Engineer: This site on a putative quinol monooxygenase from Synechococcaceae mixes greasy helix side chains with polar amides and exposed backbone. How does a nanobody cover the greasy parts while giving the polar groups hydrogen-bond partners?

The target sequence: MKRLDSCISVYPAFQIKPGREQDIRALLRVIIERAENEPGTEIFSMAYLEDKLFLRESYTDIEGFKAHLQSVGDIIGDFFSMLVLEDLYVIAPASAIDEMNALMKSMNMQAGLYALEGGFAR

The starting nanobody: QVKLEESGGGLVQAGGSLRLSCAASGRTFGILVMGWFRQTPGKERELVAAIDFFIDKTHYADSVKGRFTISRDNAKSTVYLQMNSLKPEDTAVYYCAAGHSVDDPLYWGPGTQVTVSS

Here is the predicted structure of the unmutated complex.
Amino acid sequence: MKRLDSCISVYPAFQIKPGREQDIRALLRVIIERAENEPGTEIFSMAYLEDKLFLRESYTDIEGFKAHLQSVGDIIGDFFSMLVLEDLYVIAPASAIDEMNALMKSMNMQAGLYALEGGFAR
Amino acid sequence: QVKLEESGGGLVQAGGSLRLSCAASGRTFGILVMGWFRQTPGKERELVAAIDFFIDKTHYADSVKGRFTISRDNAKSTVYLQMNSLKPEDTAVYYCAAGHSVDDPLYWGPGTQVTVSS
Repeated sequence: MKRLDSCISVYPAFQIKPGREQDIRALLRVIIERAENEPGTEIFSMAYLEDKLFLRESYTDIEGFKAHLQSVGDIIGDFFSMLVLEDLYVIAPASAIDEMNALMKSMNMQAGLYALEGGFAR
Repeated sequence: QVKLEESGGGLVQAGGSLRLSCAASGRTFGILVMGWFRQTPGKERELVAAIDFFIDKTHYADSVKGRFTISRDNAKSTVYLQMNSLKPEDTAVYYCAAGHSVDDPLYWGPGTQVTVSS
């Protein structure tokens, strides 16, 4: 049985600062453990290419995304201090694009926002 | 780089009010906290107030709670410090600061003088 995709999805791409690779991996273990316990977090994956980090994040709705931000707020400063953001993409339902755009701007995060046109999840 | 520009300082009588503004421009990614520190001659800078954009939380020094209010304009990367019921001991140079966390300012403004007379 297929479900229509309606998730808020966030895709940051980072360069890891020299010498911080193991520190990043340690913080990501904490982040993913917290994310796994968040009811509104559907996917949280990390992928590496040499000293680059790519995250794939999906949330049931914008409230799920906001809850994730609160969940990691105490450690996110340390996390960002070890990274340089190269690109940030967001996929959201058309009805959520304006609110997501305002939220990303409020956090000083310039994102490419794409309105979800279709898709499914199992 | 990020540039911070403060405005709104000046001379005011005790009991009066001032509003400071700080605008951030440039590459602002990773700026999760903005706020104000102050410094009197011969002393270290001390935190006055800060706002965390990531979790939408404010912080205040005990000495200013109930008198000062930090706020922001999300659309312009600008923070404001409303300073009410000013006292002579609030006299200082006020610096806008920005960074990843409250405890780790990365960028500083040039500072604006606030003088509170008796």

Analyst: All structures and binding outcomes here are computed predictions, with no measurements behind them. Numbering runs sequentially along each chain, not by an antibody scheme, and residues are the binder's unless assigned to the target. At the start, CDR1 lies against target F80, N108 and M109, CDR2 reaches the stretch from target L69 to I76, and CDR3 meets target G77 and S81. Each mutant is made from the best design so far, the template.

Engineer: F29 rests on target F80, L85 and M109, and L32 on target I76 and F80. Does the nanobody bind better with F29S/L32F?

Analyst: Yes, it is predicted to, and this becomes the template. S29 only grazes the target, F32 keeps the leucine's contacts and adds target M109, and G30 gains a backbone-to-backbone hydrogen bond with target N108. Moving the aromatic ring may cover the patch while letting the loop settle, though neither substitution is isolated.

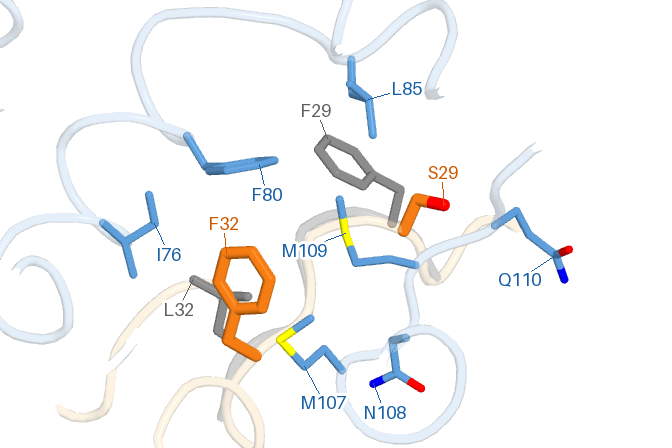
F29S/L32F near target I76, F80, L85, N108 and M109, with old side chains gray, new ones orange and target residues blue. The close-ups each come from a single predicted structure, whose polar contacts are dashed; the text follows the consensus of the predictions, so the two can differ.

Engineer: I55 contacts target Q70 and makes a backbone hydrogen bond to it, while H100 lies against target G77, F80 and S81. Does I55N/H100Y retain, exceed or fall short of the template's binding?

Analyst: It falls far short in the prediction. No reliable bound arrangement emerges, so contacts cannot tell us which substitution is responsible.

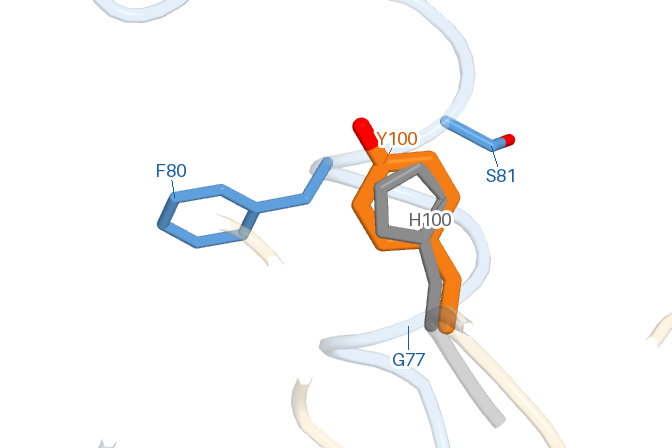
H100Y beside target G77, F80 and S81.

Engineer: Suppose G30N/F32L goes in, changing the glycine bonded to target N108 and the ring on target I76, F80 and M109. What happens to binding?

Analyst: Predicted binding drops sharply, and the nanobody's placement becomes uncertain. Leucine gives up aromatic surface, and asparagine may restrict a backbone shape that glycine allows.

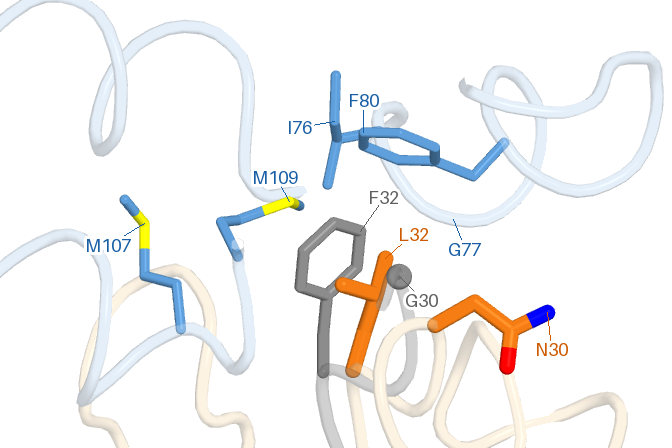
G30N/F32L with target I76, F80 and M109.

Engineer: Is binding better with H100Y alone, at the contact with target G77, F80 and S81?

Analyst: No, it is computed to be far worse, with no trustworthy pose. This substitution is enough to harm the present template, perhaps because the larger ring fits poorly with the loops as they stand.

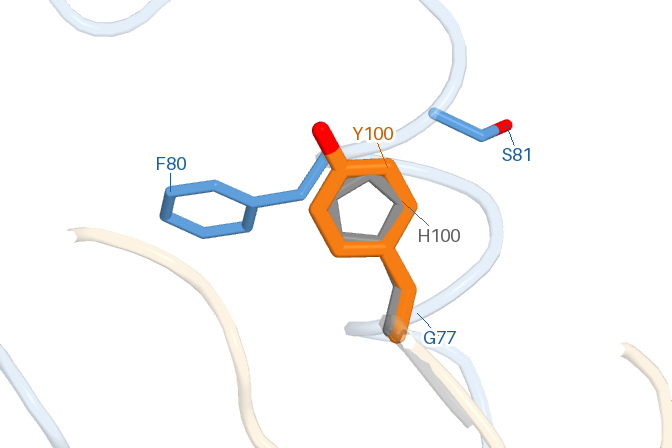
The single substitution H100Y near target G77, F80 and S81.

Engineer: D52 has no consistent partner, and I55 sits on target Q70. How does D52N/I55N compare with the template?

Analyst: It exceeds the template's predicted binding and replaces it. N52 hydrogen-bonds to the backbone of target G73, and N55 lies against target Q70 and G73. T28 gains a hydrogen bond to target N108, while G30 loses its own; F53 eases off that residue, and F32 leaves target I76. Unlike charged aspartate, asparagine can donate a hydrogen bond to a backbone carbonyl, which plausibly helps, but the credit belongs to the pair.

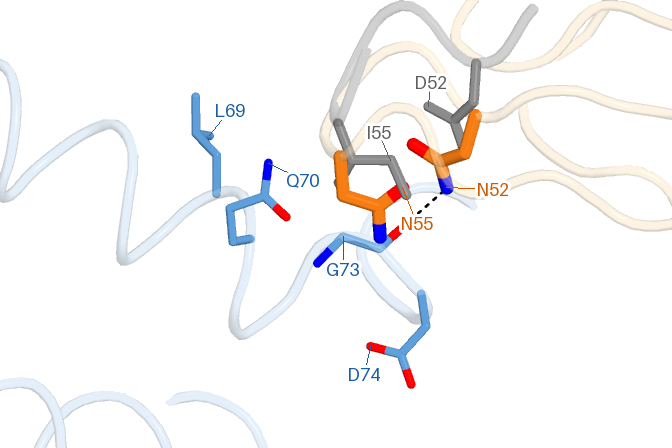
D52N/I55N beside target L69, Q70, G73 and D74.

Engineer: F32 now covers target F80 and M109. What happens with F32Y?

Analyst: Modelled binding stays about level, so the template keeps phenylalanine. Y32 contacts target F80 but not M109, and F54 also picks up target F80. Those small shifts may offset each other.

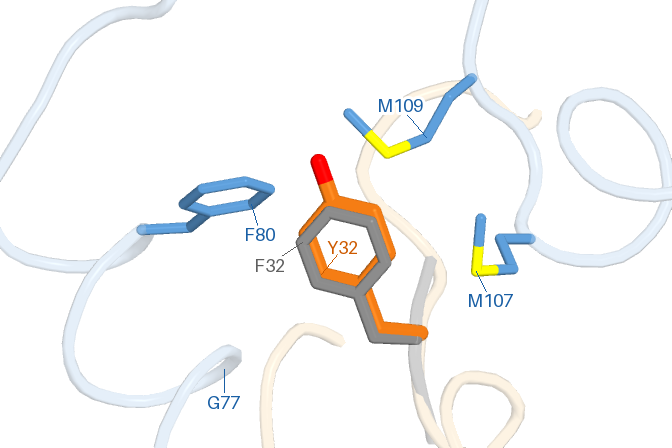
F32Y among target G77, F80, M107 and M109.

Engineer: I31 makes a backbone hydrogen bond to target N108. Does I31E/F32L, which also changes the ring on target F80 and M109, bind better?

Analyst: No, the prediction is much worse and gives no dependable complex. A charge that is costly to desolvate, reduced hydrophobic cover, or both could be responsible.

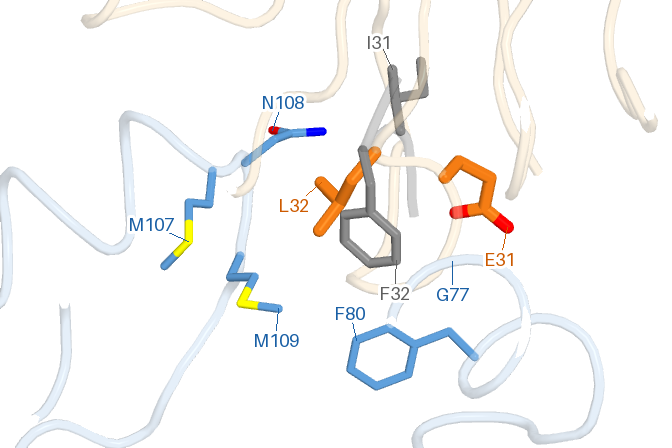
I31E/F32L near target F80, M107, N108 and M109.

Engineer: S29 just brushes target N108, and S101 does the same to target D78. Does S29R/S101N match, beat or trail the template?

Analyst: It roughly matches it in predicted binding and is not carried forward. R29 hydrogen-bonds to the backbone of target L85, and N101 to target D78. Such bonds may do little more than replace those with water.

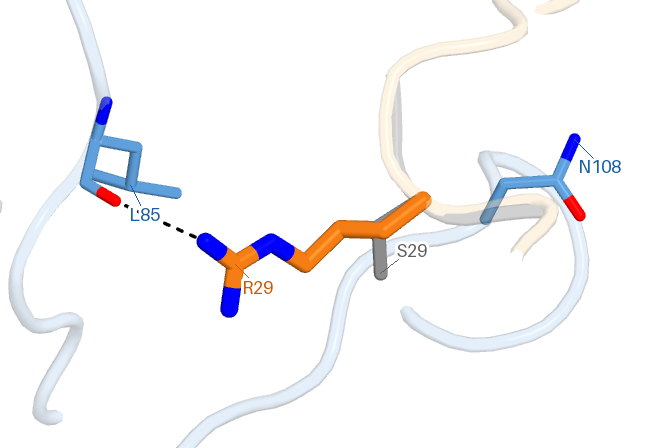
S29R with target L85 and N108.

Engineer: F32 lies on target F80 and M109, F53 skims target S106, M107 and N108, and S101 grazes target D78. What does F32Y/F53D/S101T do?

Analyst: Binding is expected to fall steeply, with no well-defined pose. F32Y is neutral alone, so suspicion falls on the new charge at 53, the branching at 101, or the combination.

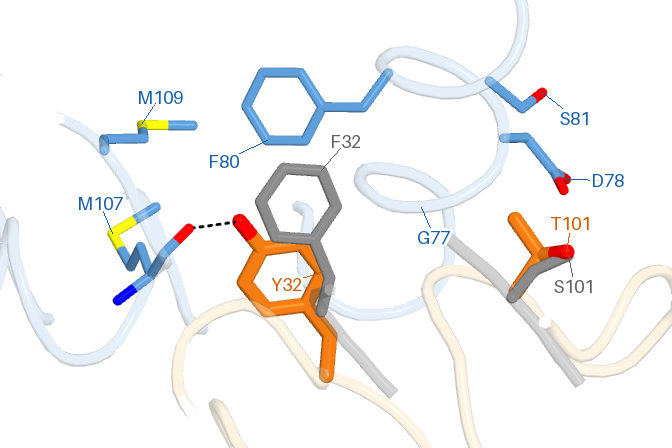
F32Y and S101T near target D78, F80, S81 and M109.

Engineer: Does F32W/N52S improve binding, given F32's contact with target F80 and M109 and N52's bond to target G73?

Analyst: No, it is predicted to be far worse, and the binding geometry is unresolved. Tryptophan may be too bulky for the patch, or serine too short to reach the target backbone.

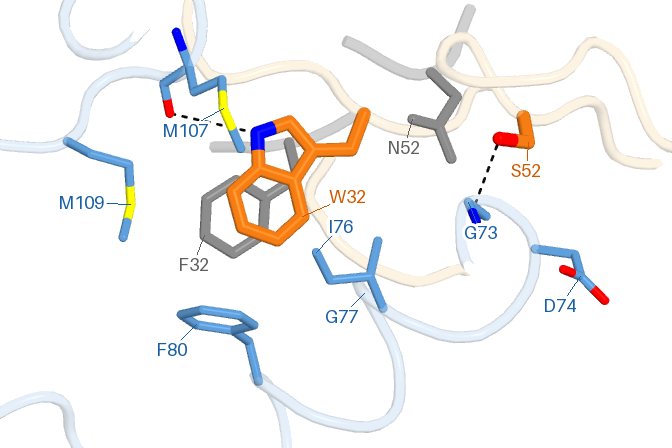
F32W/N52S beside target G73, I76, F80 and M109.

Engineer: I31 bonds through its backbone to target N108, and F53 lightly touches target S106 through N108. Where does I31Q/F53Q stand against the template?

Analyst: Its computed binding falls far short, without a credible docked position. The two hydrophobic side chains might support the loop shapes in a way glutamines cannot.

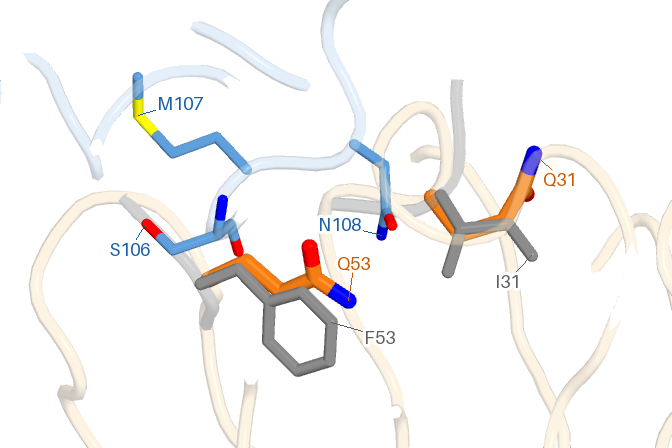
I31Q/F53Q laid onto the earlier design's pose, with target S106, M107 and N108.

Engineer: S29 grazes target N108, N52 bonds to target G73, and G99 has no stable contact. What follows from S29F/N52E/G99A?

Analyst: Predicted binding decreases greatly, leaving no pose to rely on. Glutamate cannot donate asparagine's hydrogen bond, and restoring F29 might crowd F32, but the three effects cannot be separated.

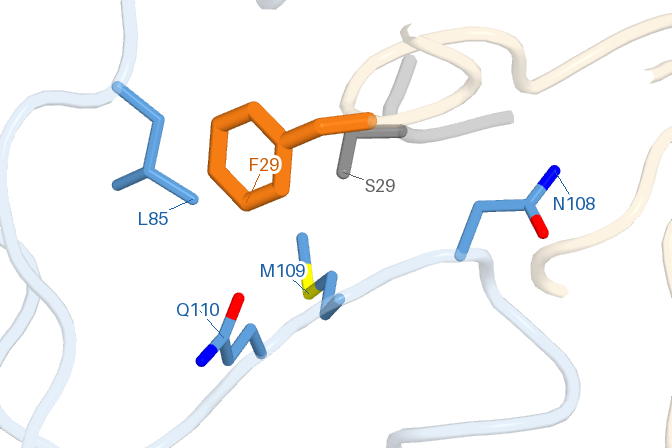
S29F near target L85, N108, M109 and Q110.

Engineer: T28 both touches and hydrogen-bonds to target N108, and F53 skims the same stretch. Is T28Y/F53Y a better binder?

Analyst: No, it is modelled as much worse and cannot be placed with confidence. Tyrosine at 28 keeps a hydroxyl but holds it much farther out, possibly spoiling that bond. F53Y may also contribute.

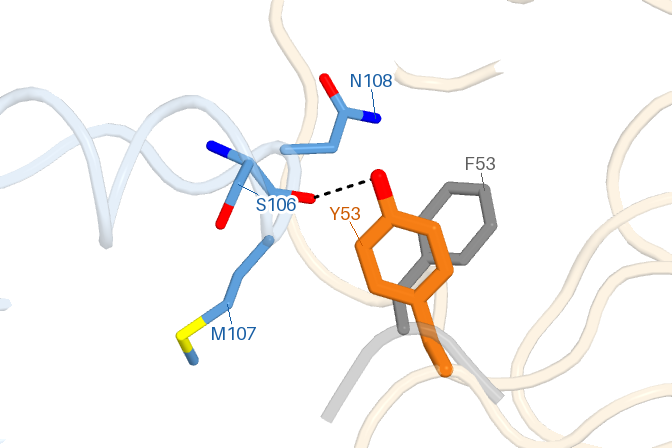
F53Y beside target S106, M107 and N108.

Engineer: G30 and F53 each make only glancing contact around target N108. Does G30S/F53L retain, exceed or fall short of the template's binding?

Analyst: It is predicted to fall far short, with no settled pose. Such light contacts don't explain the loss, although an effect on loop shape is possible.

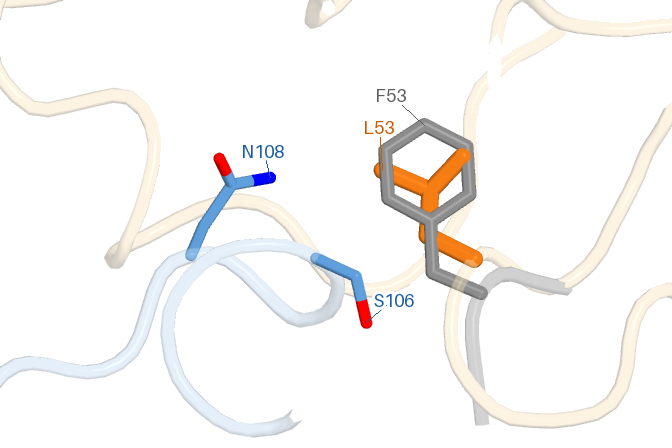
F53L overlaid on the earlier design's pose, near target S106 and N108.

Engineer: I31 has its backbone bond to target N108, and F54 presses on target I76 and M107. What happens with I31L/F54M?

Analyst: Computed binding decreases sharply. Yet L31 keeps the bond, and M54 contacts target L69, I76 and M107. S29 and G30 gain backbone bonds to target N108, S29 also bonds to the backbone of target Q110, and T28 loses its bond to target N108. CDR1 appears to rearrange, but the contacts don't readily explain so large a loss.

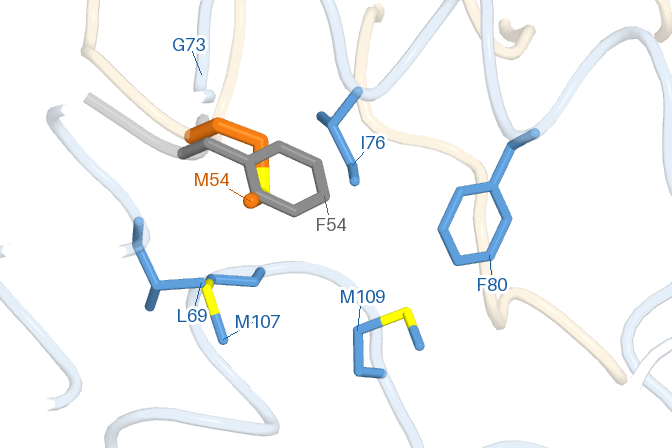
F54M among target L69, G73, I76 and M107.

Engineer: D104 in CDR3 has no lasting contact with the target. Does D104N bind better?

Analyst: Yes, the prediction improves, and this is the new template. N104 has no steady partner either, so contacts don't account for it. Removing a negative charge might ease repulsion from acidic target residues or alter the loop.

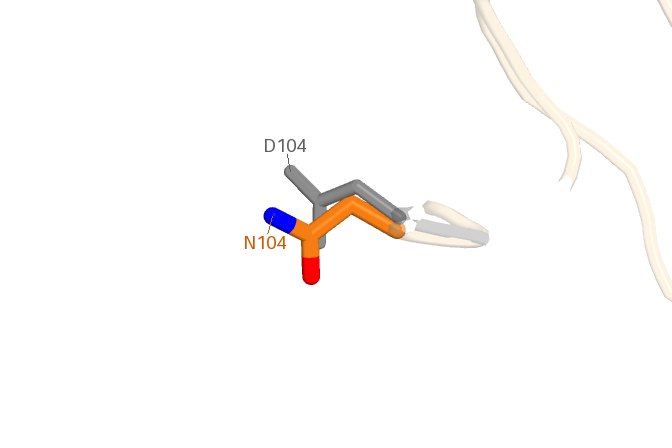
D104N, with no target residue close enough to be drawn.

Engineer: G30 and F53 brush the region around target N108, while H100 rests on target G77 and S81. How does G30Y/F53S/H100A compare?

Analyst: It falls far below the template in predicted binding, and no clear complex forms in the model. It replaces a flexible glycine and removes two rings, any of which could matter.

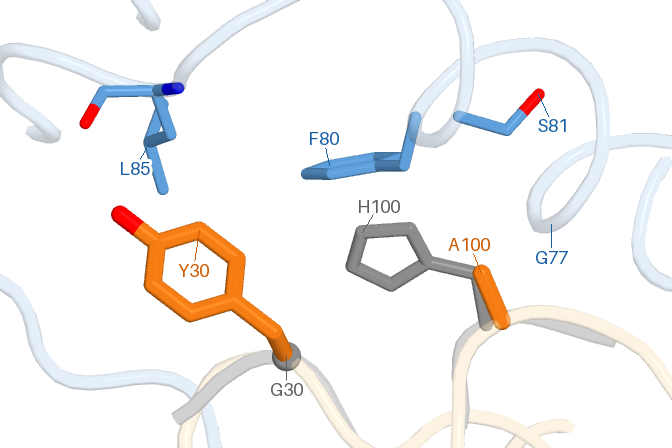
G30Y and H100A laid onto the earlier design's pose, with target G77, F80, S81 and L85.

Engineer: F54 contacts target I76 and M107, H100 contacts target G77 and S81, and P105 has no regular partner. What does F54V/H100Y/P105F do to binding?

Analyst: Predicted binding increases, and the mutant becomes the template. V54 nestles against target L69, G73, I76 and M107, Y100 covers target G77, F80 and S81, and F105 makes no steady contact. Since H100Y alone badly hurts an earlier template, its effect seems to depend on context. The smaller valine may let the nanobody seat differently and accommodate tyrosine, though P105F or the substitutions adopted in between could also be responsible.

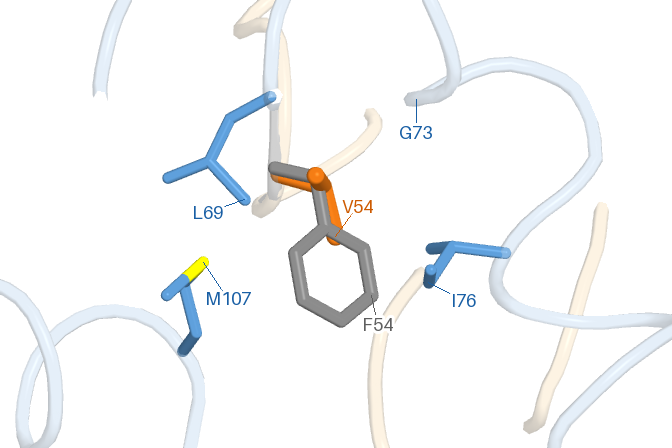
F54V with target L69, G73, I76 and M107.

Engineer: S101 still only grazes target D78. Is binding better with S101W?

Analyst: No, it is predicted to be far worse, with no convincing pose. Asparagine is tolerated here in an earlier pair, so the much larger indole probably lacks room beside the target helix.

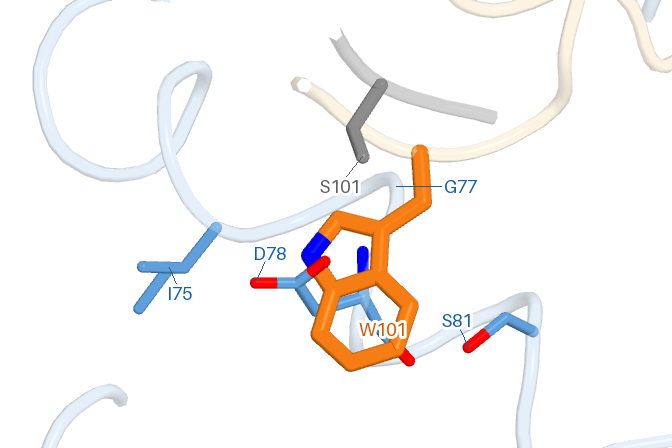
S101W overlaid on the earlier design's pose, near target I75, G77, D78 and S81.

Engineer: Which design is best overall?

Analyst: The one carrying F29S/L32F/D52N/F54V/I55N/H100Y/D104N/P105F. It is predicted to bind far better than the starting nanobody, and its interface is modelled with confidence.

Its sequence: QVKLEESGGGLVQAGGSLRLSCAASGRTSGIFVMGWFRQTPGKERELVAAINFVNDKTHYADSVKGRFTISRDNAKSTVYLQMNSLKPEDTAVYYCAAGYSVDNFLYWGPGTQVTVSS

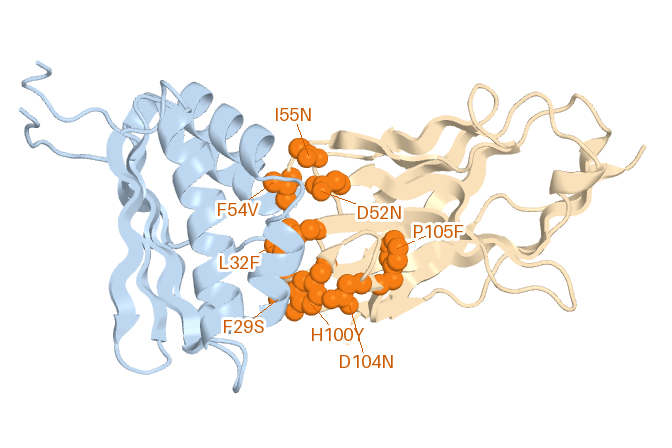
The whole final complex, with the target pale blue, the binder pale orange and side chains that differ from the start as orange spheres.

Engineer: What does this target want from a binder?

Analyst: The predictions favor a hydrophobic center with hydrogen bonds on either side. In the center, aromatic F32 covers target F80 and M109, compact V54 fits among target L69, I76 and M107, and Y100, given the accompanying substitutions, lies along target G77, F80 and S81. On one side, the neutral amides N52 and N55 meet target G73 and Q70. On the other, target N108 bonds with the small hydroxyl residues T28 and framework S77 and with the I31 backbone, while framework R72 bonds to the backbone of target S106. Away from direct contact, asparagine is preferred to aspartate at 104.

They also favor keeping G30, I31 and F53, since every mutant that changes them fares far worse, though always with multiple substitutions. Tryptophan at 101 is best avoided, as, more tentatively, are leucine or tryptophan at 32 and acidic side chains at 31, 52 and 53. Extra hydrogen bonds do not by themselves improve predicted binding, and a substitution that harms one template can still belong in a better design.